Designing a minibinder for a bacterial deaminase-reductase domain

A methionine flanked by a tryptophan and a valine marks a hydrophobic helix in this binding site. The target is a bifunctional deaminase-reductase C-terminal domain-containing protein from Micrococcales, and the binder is a 65-residue miniprotein with three helices. Every structure and outcome here is computed, not measured in an assay.

Target: MSTVSAGFSVSLDGFVADEKDDISALYGWMVGAVQQDTELDDMEYTDQGKDANEARSAAFGAIVSGRRTFDLAKGWGGQHPLGVPVVILTHEVPTEWANDGKPFTFVTGGVAEAVAKAKEIAGDDTVAVCGPDVMRQCLEEGLLDEIGVDLVPTLLGKGVPFFAGEGPVQLEKVSADDADGVTHLRYRVVR

Starting binder: GIKITEKMYKILIALMAIFLFGEPFSFFDDDGESFEDLIDDLTPEEEEAVKKLFKKLLKFHFKKR

Backbone model:
């Protein structure tokens, strides 16, 4: 049975992007952390194909994404960078992609149908939900199991809120860890 | 480790925004720029480095605590 998870870097004051939809203040820490990782410097140059297979087997099996992300990325050039199947929640299937044979599944029946399809694709692997609007819809329908937050020591003042849905939504803390100047939080959604 | 140019950094942040969010992001705020357009401006060496770094960023993100 798949776990359905969403995760974001979030400002201390609760935003996932600034008023210009810029995320650089919230994700620069992650680029820095990856630059300093000796695995990248020492191992990936010598065994790249093996890492890709191992990452897929350990990480997740499907992604649920919104239509706007798909359009802005222009379908990621035909394949998601991780090579993971993507289910796109949309009101209408885009004409240019309808018979394309790409690893995208378009769903028009709502978020519950999208998650069900993603679980079918993922098997026992994790389903990742991308975007705060899709996350909110999943929470509203009781479909989200876990939330991950990288709490960045930055105040944005205004921006795109992490959660703009109907609450309260009860969460149970699973873990809290400090690394790379950031507090990493994991919660289970209580239903 | 790997030396990241300003162009590579912007591309990595844009990729993170596209992949990890659904919305919003600002790096593609006009229709003339796409993921493929950003990649096309890179040298072959830069493109390979960006691909490796981006996959590592995604692995890092999805190995969640």
């Amino acid at each position: 049975m798949s776990t359905v998870s969403a995760g974001f870097s979030v400002s201390l004051d609760g935003f996932v992007a600034d008023e210009k939809d810029d995320i650089s203040a919230l994700y620069g820490w992650m680029v820095g952390a990856v630059q300093q990782d000796t695995e990248l410097d020492d191992m990936e140059y010598t065994d790249q194909g093996k890492d890709a297979n191992e990452a897929r087997s350990a990480a997740f099996g499907a992604i649920v994404s919104g239509r706007r992300t798909f359009d802005l990325a222009k379908g990621w050039g035909g394949q998601h960078p991780l090579g993971v199947p993507v289910v796109i929640l949309t009101h209408e299937v885009p004409t240019e992609w309808a018979n394309d044979g790409k690893p995208f599944t378009f769903v028009t029946g709502g978020v519950a149908e999208a998650v069900a399809k993603a679980k079918e694709i993922a098997g026992d692997d994790t389903v990742a939900v991308c975007g705060p609007d899709v996350m909110r819809q999943c929470l509203e329908e009781g479909l989200l199991d876990e939330i991950g937050v990288d709490l960045v020591p930055t105040l944005l003042g205004k921006g795109v809120p992490f959660f703009a849905g109907e609450g309260p939504v009860q969460l149970e803390k699973v873990s809290a860890d400090d690394a790379d100047g950031v507090t990493h939080l994991r919660y289970r959604v209580v239903r | 480790g790997i030396k990241i140019t300003e162009k590579m950094y912007k591309i990595l942040i844009a990729l993170m925004a596209i992949f990890l969010f659904g919305e919003p992001f600002s790096f593609f705020d006009d229709d003339g720029e796409s993921f493929e357009d950003l990649i096309d401006d890179l040298t072959p060496e830069e493109e390979e480095a960006v691909k490796k770094l981006f996959k590592k960023l995604l692995k890092f993100h999805f190995k969640k605590r």

Each round makes substitutions in the binder and compares the variant with the parent sequence, the best design so far.

Round 1. In the binder's third helix, F60 rests on target W29, M30, A33 and V34, and H61 on M30. Is the F60I, H61F variant worse at binding than the parent sequence? Result: No, they are predicted to be comparable, so the parent stays. I60 keeps the same partners and F61 adds target G7, suggesting that this greasy patch does not require a ring at position 60.

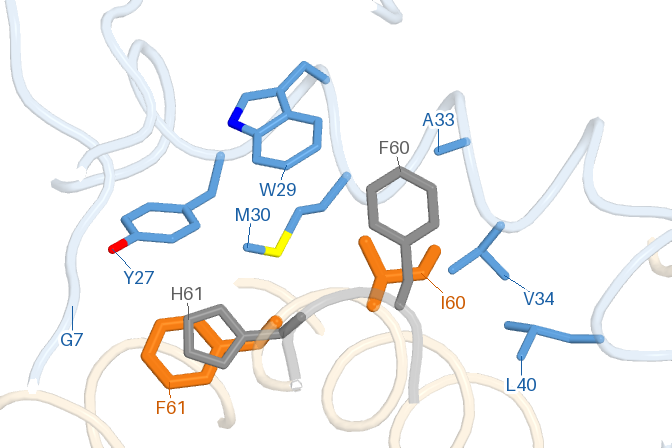
F60I and H61F near target W29, M30 and V34, with old side chains gray, new ones orange and target residues blue. Dashes in these pictures mark polar contacts in a single prediction; only those that persist from model to model count as bonds in the text.

Round 2. In the first helix, I13 touches target I23, S24 and Y27, while F21 nestles among target F8, V16, I23, Y27 and P132. Do I13M and F21Y cost us any binding? Result: No, predicted binding holds, and neither is kept. Y21 hydrogen-bonds to the target V16 backbone but leaves P132, and M13 leaves I23, perhaps an even trade.

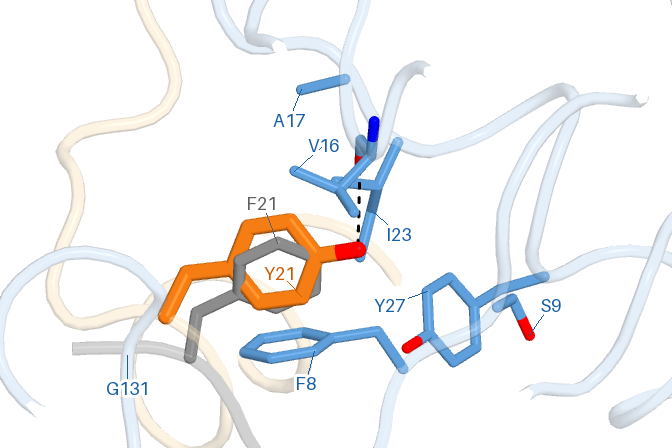
F21Y among target F8, V16, I23 and Y27.

Round 3. Consider I13M, on that same patch, with F27H, in a loop where F27 grazes target D22. Do they raise, lower or preserve binding? Result: They preserve it in the prediction, and the parent stays. M13 retains isoleucine's partners and H27 meets target K20, while backbone hydrogen bonds elsewhere come and go.

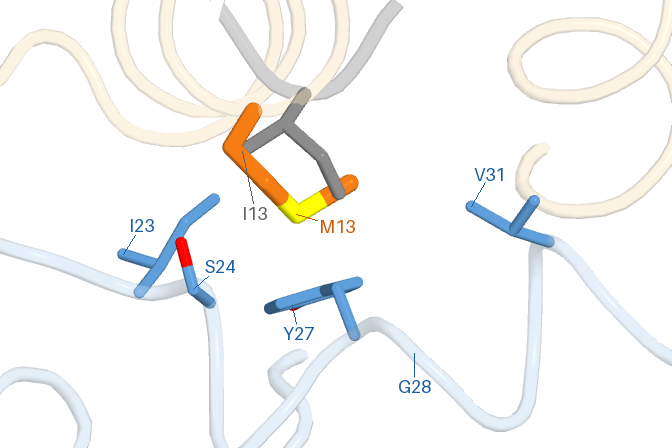
I13M beside target I23, S24 and Y27.

Round 4. On the third helix, L53 brushes target V34, and F62 lies against target F60, L82 and A128. Is the L53I, F62S variant a worse binder? Result: Yes, it is predicted to be worse and is dropped. No reliable pose emerges. A small, polar serine probably cannot fill the hydrophobic pocket, though L53I may contribute.

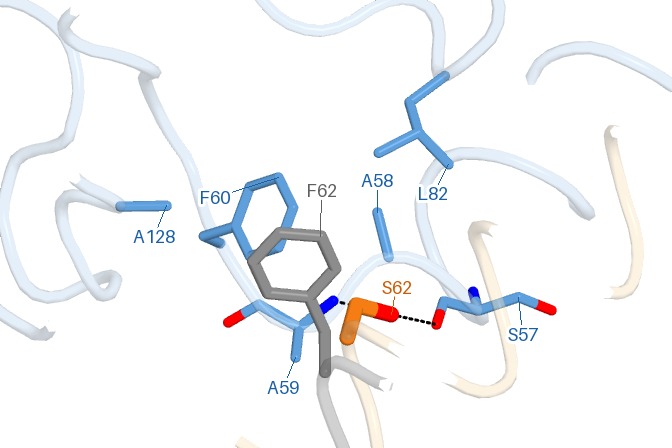
F62S near target F60, L82 and A128.

Round 5. Binder K56 contacts target V34 and L40, and L57 sits on target M30, V31 and V34. Do K56L and L57W cost us binding? Result: Yes, the predicted loss is large, and both are discarded. The binder cannot be placed with confidence. Tryptophan may be too bulky against the target helix, but the lost lysine could also matter.

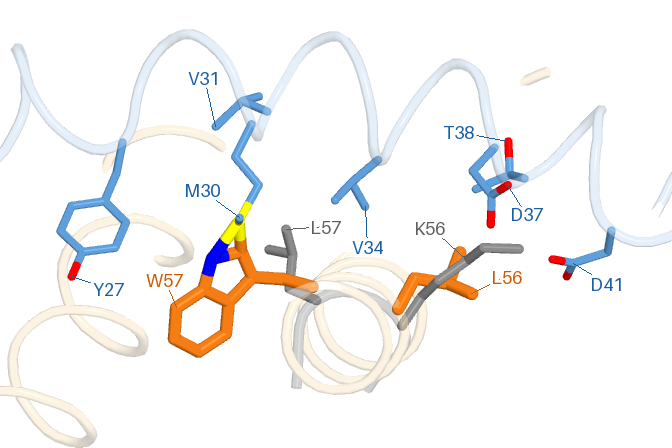
K56L and L57W near target M30, V31 and V34.

Round 6. Consider F60G, on the target's W29 to V34 patch, with K64A, where the tail's lysine skims target R186. Does binding rise, fall or hold? Result: It is predicted to fall, so the parent stays. The pose is uncertain. Glycine offers no side chain and tends to loosen helices, making it the likelier cause.

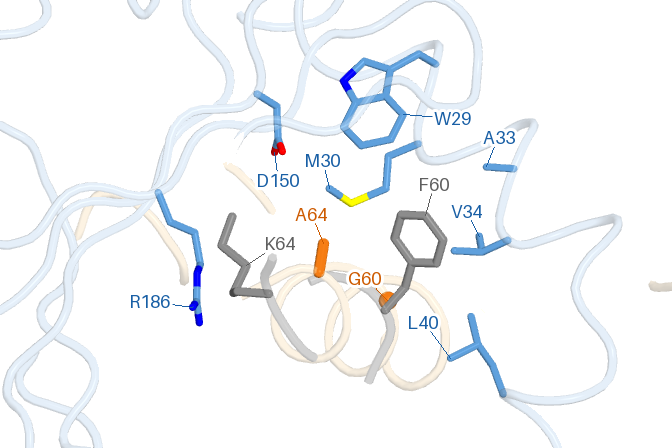
F60G and K64A near target W29, M30, V34 and R186.

Round 7. In the first helix, Y9 touches target V31 and F19 touches target H80. Is the Y9F, F19L variant worse than its parent? Result: No, the predictions are comparable, and neither is adopted. F9 spreads over target S24, G28 and V31, while L19 shifts to target W76. Both positions appear to tolerate other hydrophobic side chains.

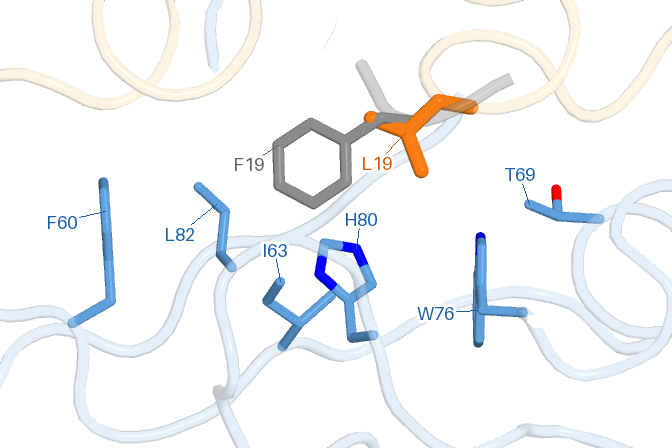
F19L near target W76 and H80.

Round 8. Binder L58 leans on target P81 and L82, beside the pocket holding binder F62. Do L58K and F62L cost any binding? Result: Yes, predicted binding drops, and the pair is rejected. There is no dependable pose. Adding a charge and removing a ring may each weaken the hydrophobic packing around target L82.

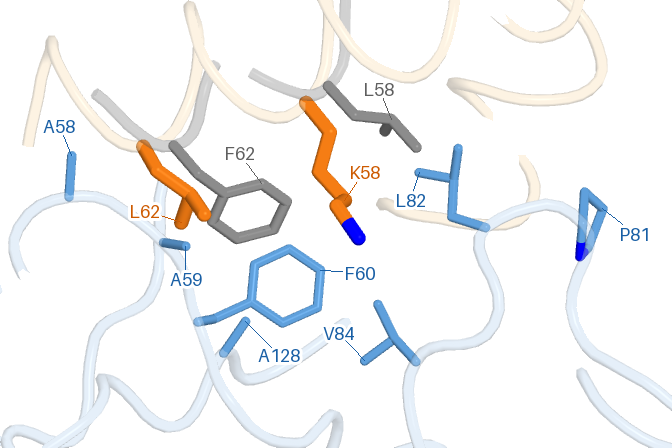
L58K and F62L near target F60, P81 and L82.

Round 9. Consider F60Y and H61A, where both original residues touch target M30 and F60 also covers W29, A33 and V34. Do they raise, lower or preserve binding? Result: Computed binding is preserved, and the parent stays. Y60 keeps that packing and hydrogen-bonds to target D180. A61 still reaches M30, so histidine seems dispensable.

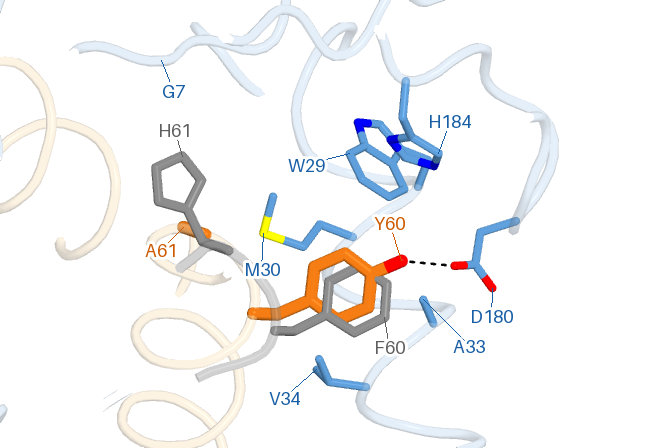
F60Y and H61A near target M30, V34 and D180.

Round 10. Binder Y9 rests on target V31, and loop residue E23 lightly touches target R68 and P132. Is the Y9F, E23R variant a worse binder? Result: No, it is predicted to be better and becomes the parent sequence. R23 forms a salt bridge with target D21 and lies against V160, while F9 again adds S24 and G28. Since Y9F brought no gain alongside F19L, reversing the charge near an aspartate is the likelier explanation, though it is not tested alone.

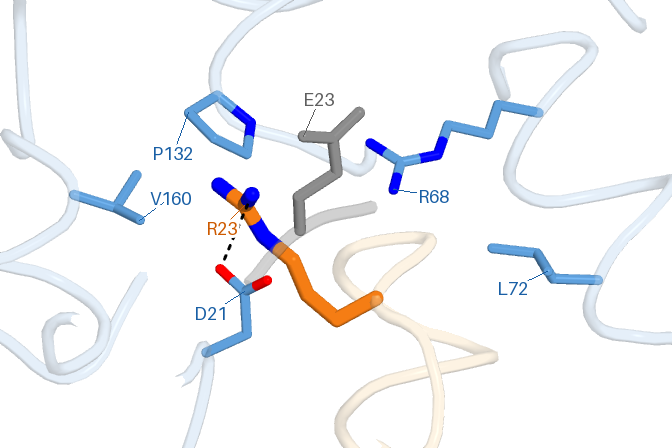
E23R near target D21, R68 and V160, with the old binder laid onto the new pose.

Round 11. Binder I13 sits on target I23, S24 and Y27; F19 now contacts target A73, W76 and P81; and P24 grazes target D21, R68 and L72. Do I13M, F19T and P24K cost us binding? Result: No, predicted binding improves, and all three carry forward. T19 hydrogen-bonds to target W76, K24 lies along L72, and M13 touches S24 and Y27. Binder F25 also meets target D21 and D22. I13M appears in earlier neutral variants, so the threonine's polar contact or the altered loop may matter more.

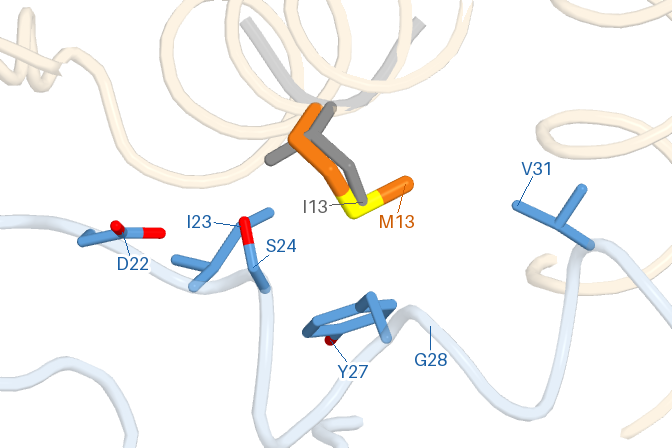
I13M near target I23, S24 and Y27.

Round 12. Consider A17Y and E36W, where the first helix's A17 touches target I23 and the second helix's E36 has no consistent partner. Does binding rise, fall or hold? Result: The prediction falls, and neither is kept. Y17 hydrogen-bonds to target D21 and W36 reaches target K74, but binder R23 and F25 lose their packing against D21, and F21 leaves I23. Tyrosine may crowd out its neighbors.

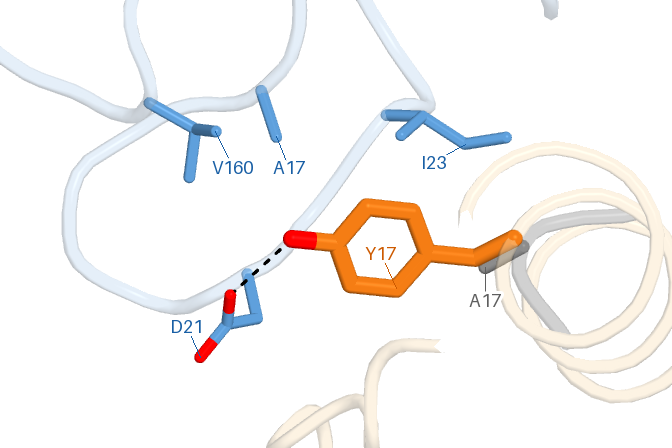
A17Y among target A17, D21, I23 and V160.

Round 13. Binder L57 and F60 together cover the target helix around M30 and V34. Is the L57R, F60V variant worse at binding? Result: Yes, it is predicted to be far worse and is discarded. No trustworthy pose is found. Arginine would put a charge on a greasy surface, while valine is smaller than phenylalanine and less suited to helices.

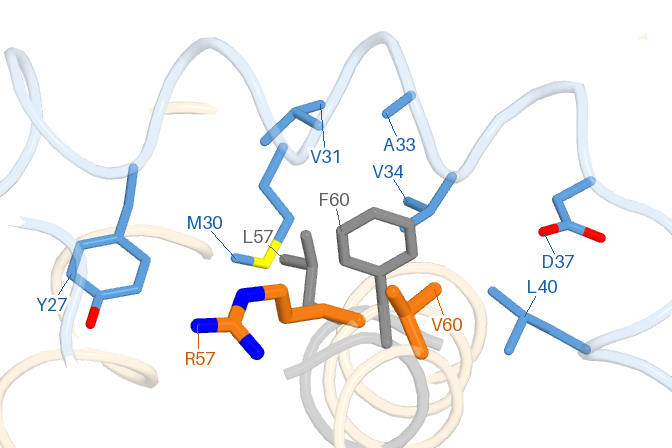
L57R and F60V near target M30, V31 and V34, with the variant laid onto the earlier design's pose.

Round 14. Binder F21 sits among target F8, V16, I23, Y27 and P132, and loop residue F25 lies on target D21 and D22. Do F21L and F25N cost any binding? Result: No, there is a predicted gain, and this becomes the parent. L21 keeps only F8 and V16, N25 keeps both aspartates, and binder K59 reaches target L82. The contacts do not readily explain the gain, though asparagine may suit the acidic surroundings better.

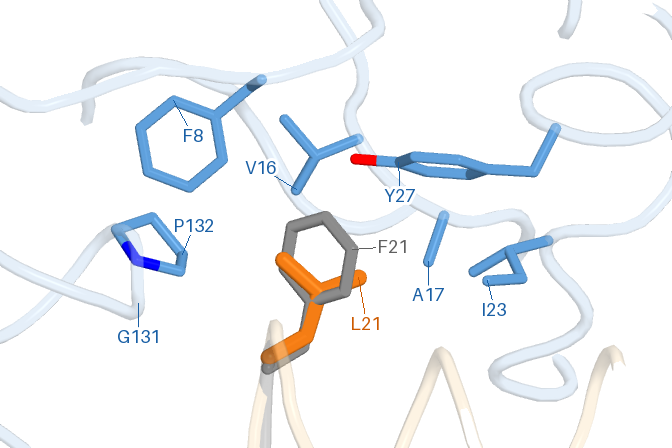
F21L near target F8, V16 and P132.

Round 15. Consider I4R and F62L, where I4, near the binder's N-terminus, touches target Q35, and F62 contacts target F60, I63, L82, A128 and C130. Do they raise, lower or preserve binding? Result: They lower predicted binding, so the parent stays. R4 finds no lasting partner, and L62 retains only target F60 and L82. Leucine seems to underfill the pocket, though either loss could contribute.

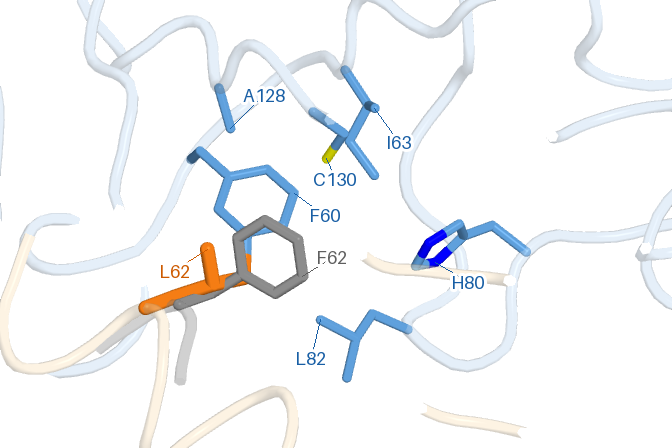
F62L among target F60, I63, L82, A128 and C130.

Round 16. In the binder loop, N25 touches target D21 and D22, while F27 has no stable contact. Is the N25P, F27Y variant worse than its parent? Result: No, it is predicted to be better, and both carry forward. P25 rests on target D21, Y27 takes up D22, and binder S26 settles against target K20. Proline may stiffen the loop, and tyrosine may suit its polar surroundings.

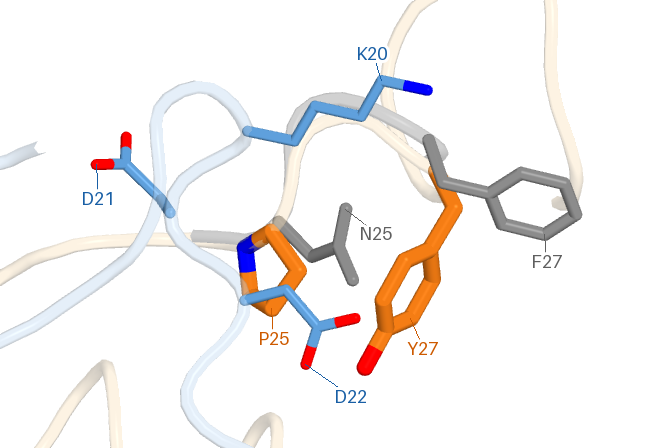
N25P and F27Y beside target K20, D21 and D22.

Round 17. Binder S26 lies against target K20, with a hydrogen bond between their backbones, and L53 skims target V34 and Q35. Do S26R and L53M cost us binding? Result: No, predicted binding holds, and the parent stays. R26 keeps the backbone bond, which needs no particular side chain. M53 packs more fully on V34 and Q35, but binder E36 loses a salt bridge to target K74.

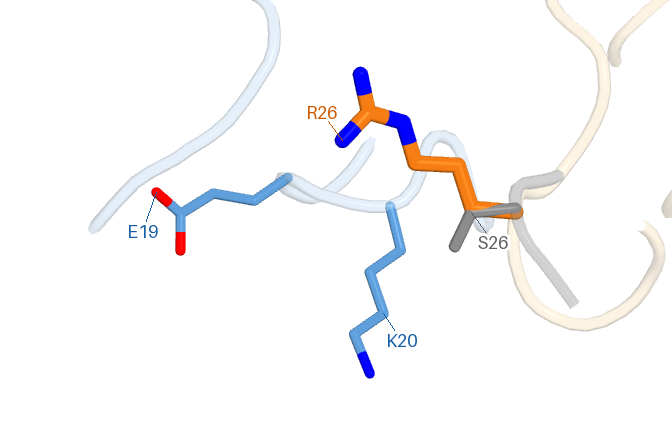
S26R beside target E19 and K20.

The best design comes from round 16 and is predicted to bind far better than the start, with a confidently modelled interface. It carries Y9F, I13M, F19T, F21L, E23R, P24K, F25P and F27Y.

Final binder: GIKITEKMFKILMALMAITLLGRKPSYFDDDGESFEDLIDDLTPEEEEAVKKLFKKLLKFHFKKR

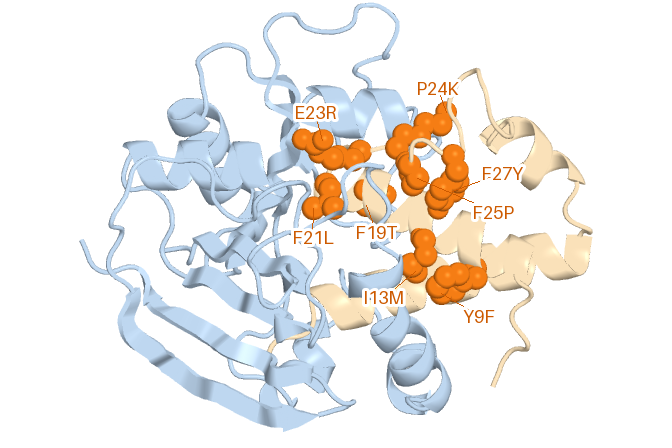
The final complex, with the target pale blue, the binder pale orange and side chains that differ from the start as orange spheres.

What does this target want from a binder? The predictions favor a hydrophobic face on the third helix: L57 on target M30, V31 and V34, L58 on target P81 and L82, and F62 in the pocket lined by target F60, L82 and A128. Binder position 60 accepts phenylalanine, isoleucine or tyrosine, and position 61 is permissive.

On the first helix, they favor hydrophobic side chains at 9, 13 and 21, a small residue at 17, and threonine at 19 beside target W76. In the following loop, they favor R23 paired with target D21, K24 along L72, and P25 and Y27 against the target's aspartates.

The predictions argue against charge at 57 or 58, tryptophan at 57, glycine or valine at 60, smaller residues at 62, and bulk at 17. Because every round combines substitutions, each single-position preference remains an inference.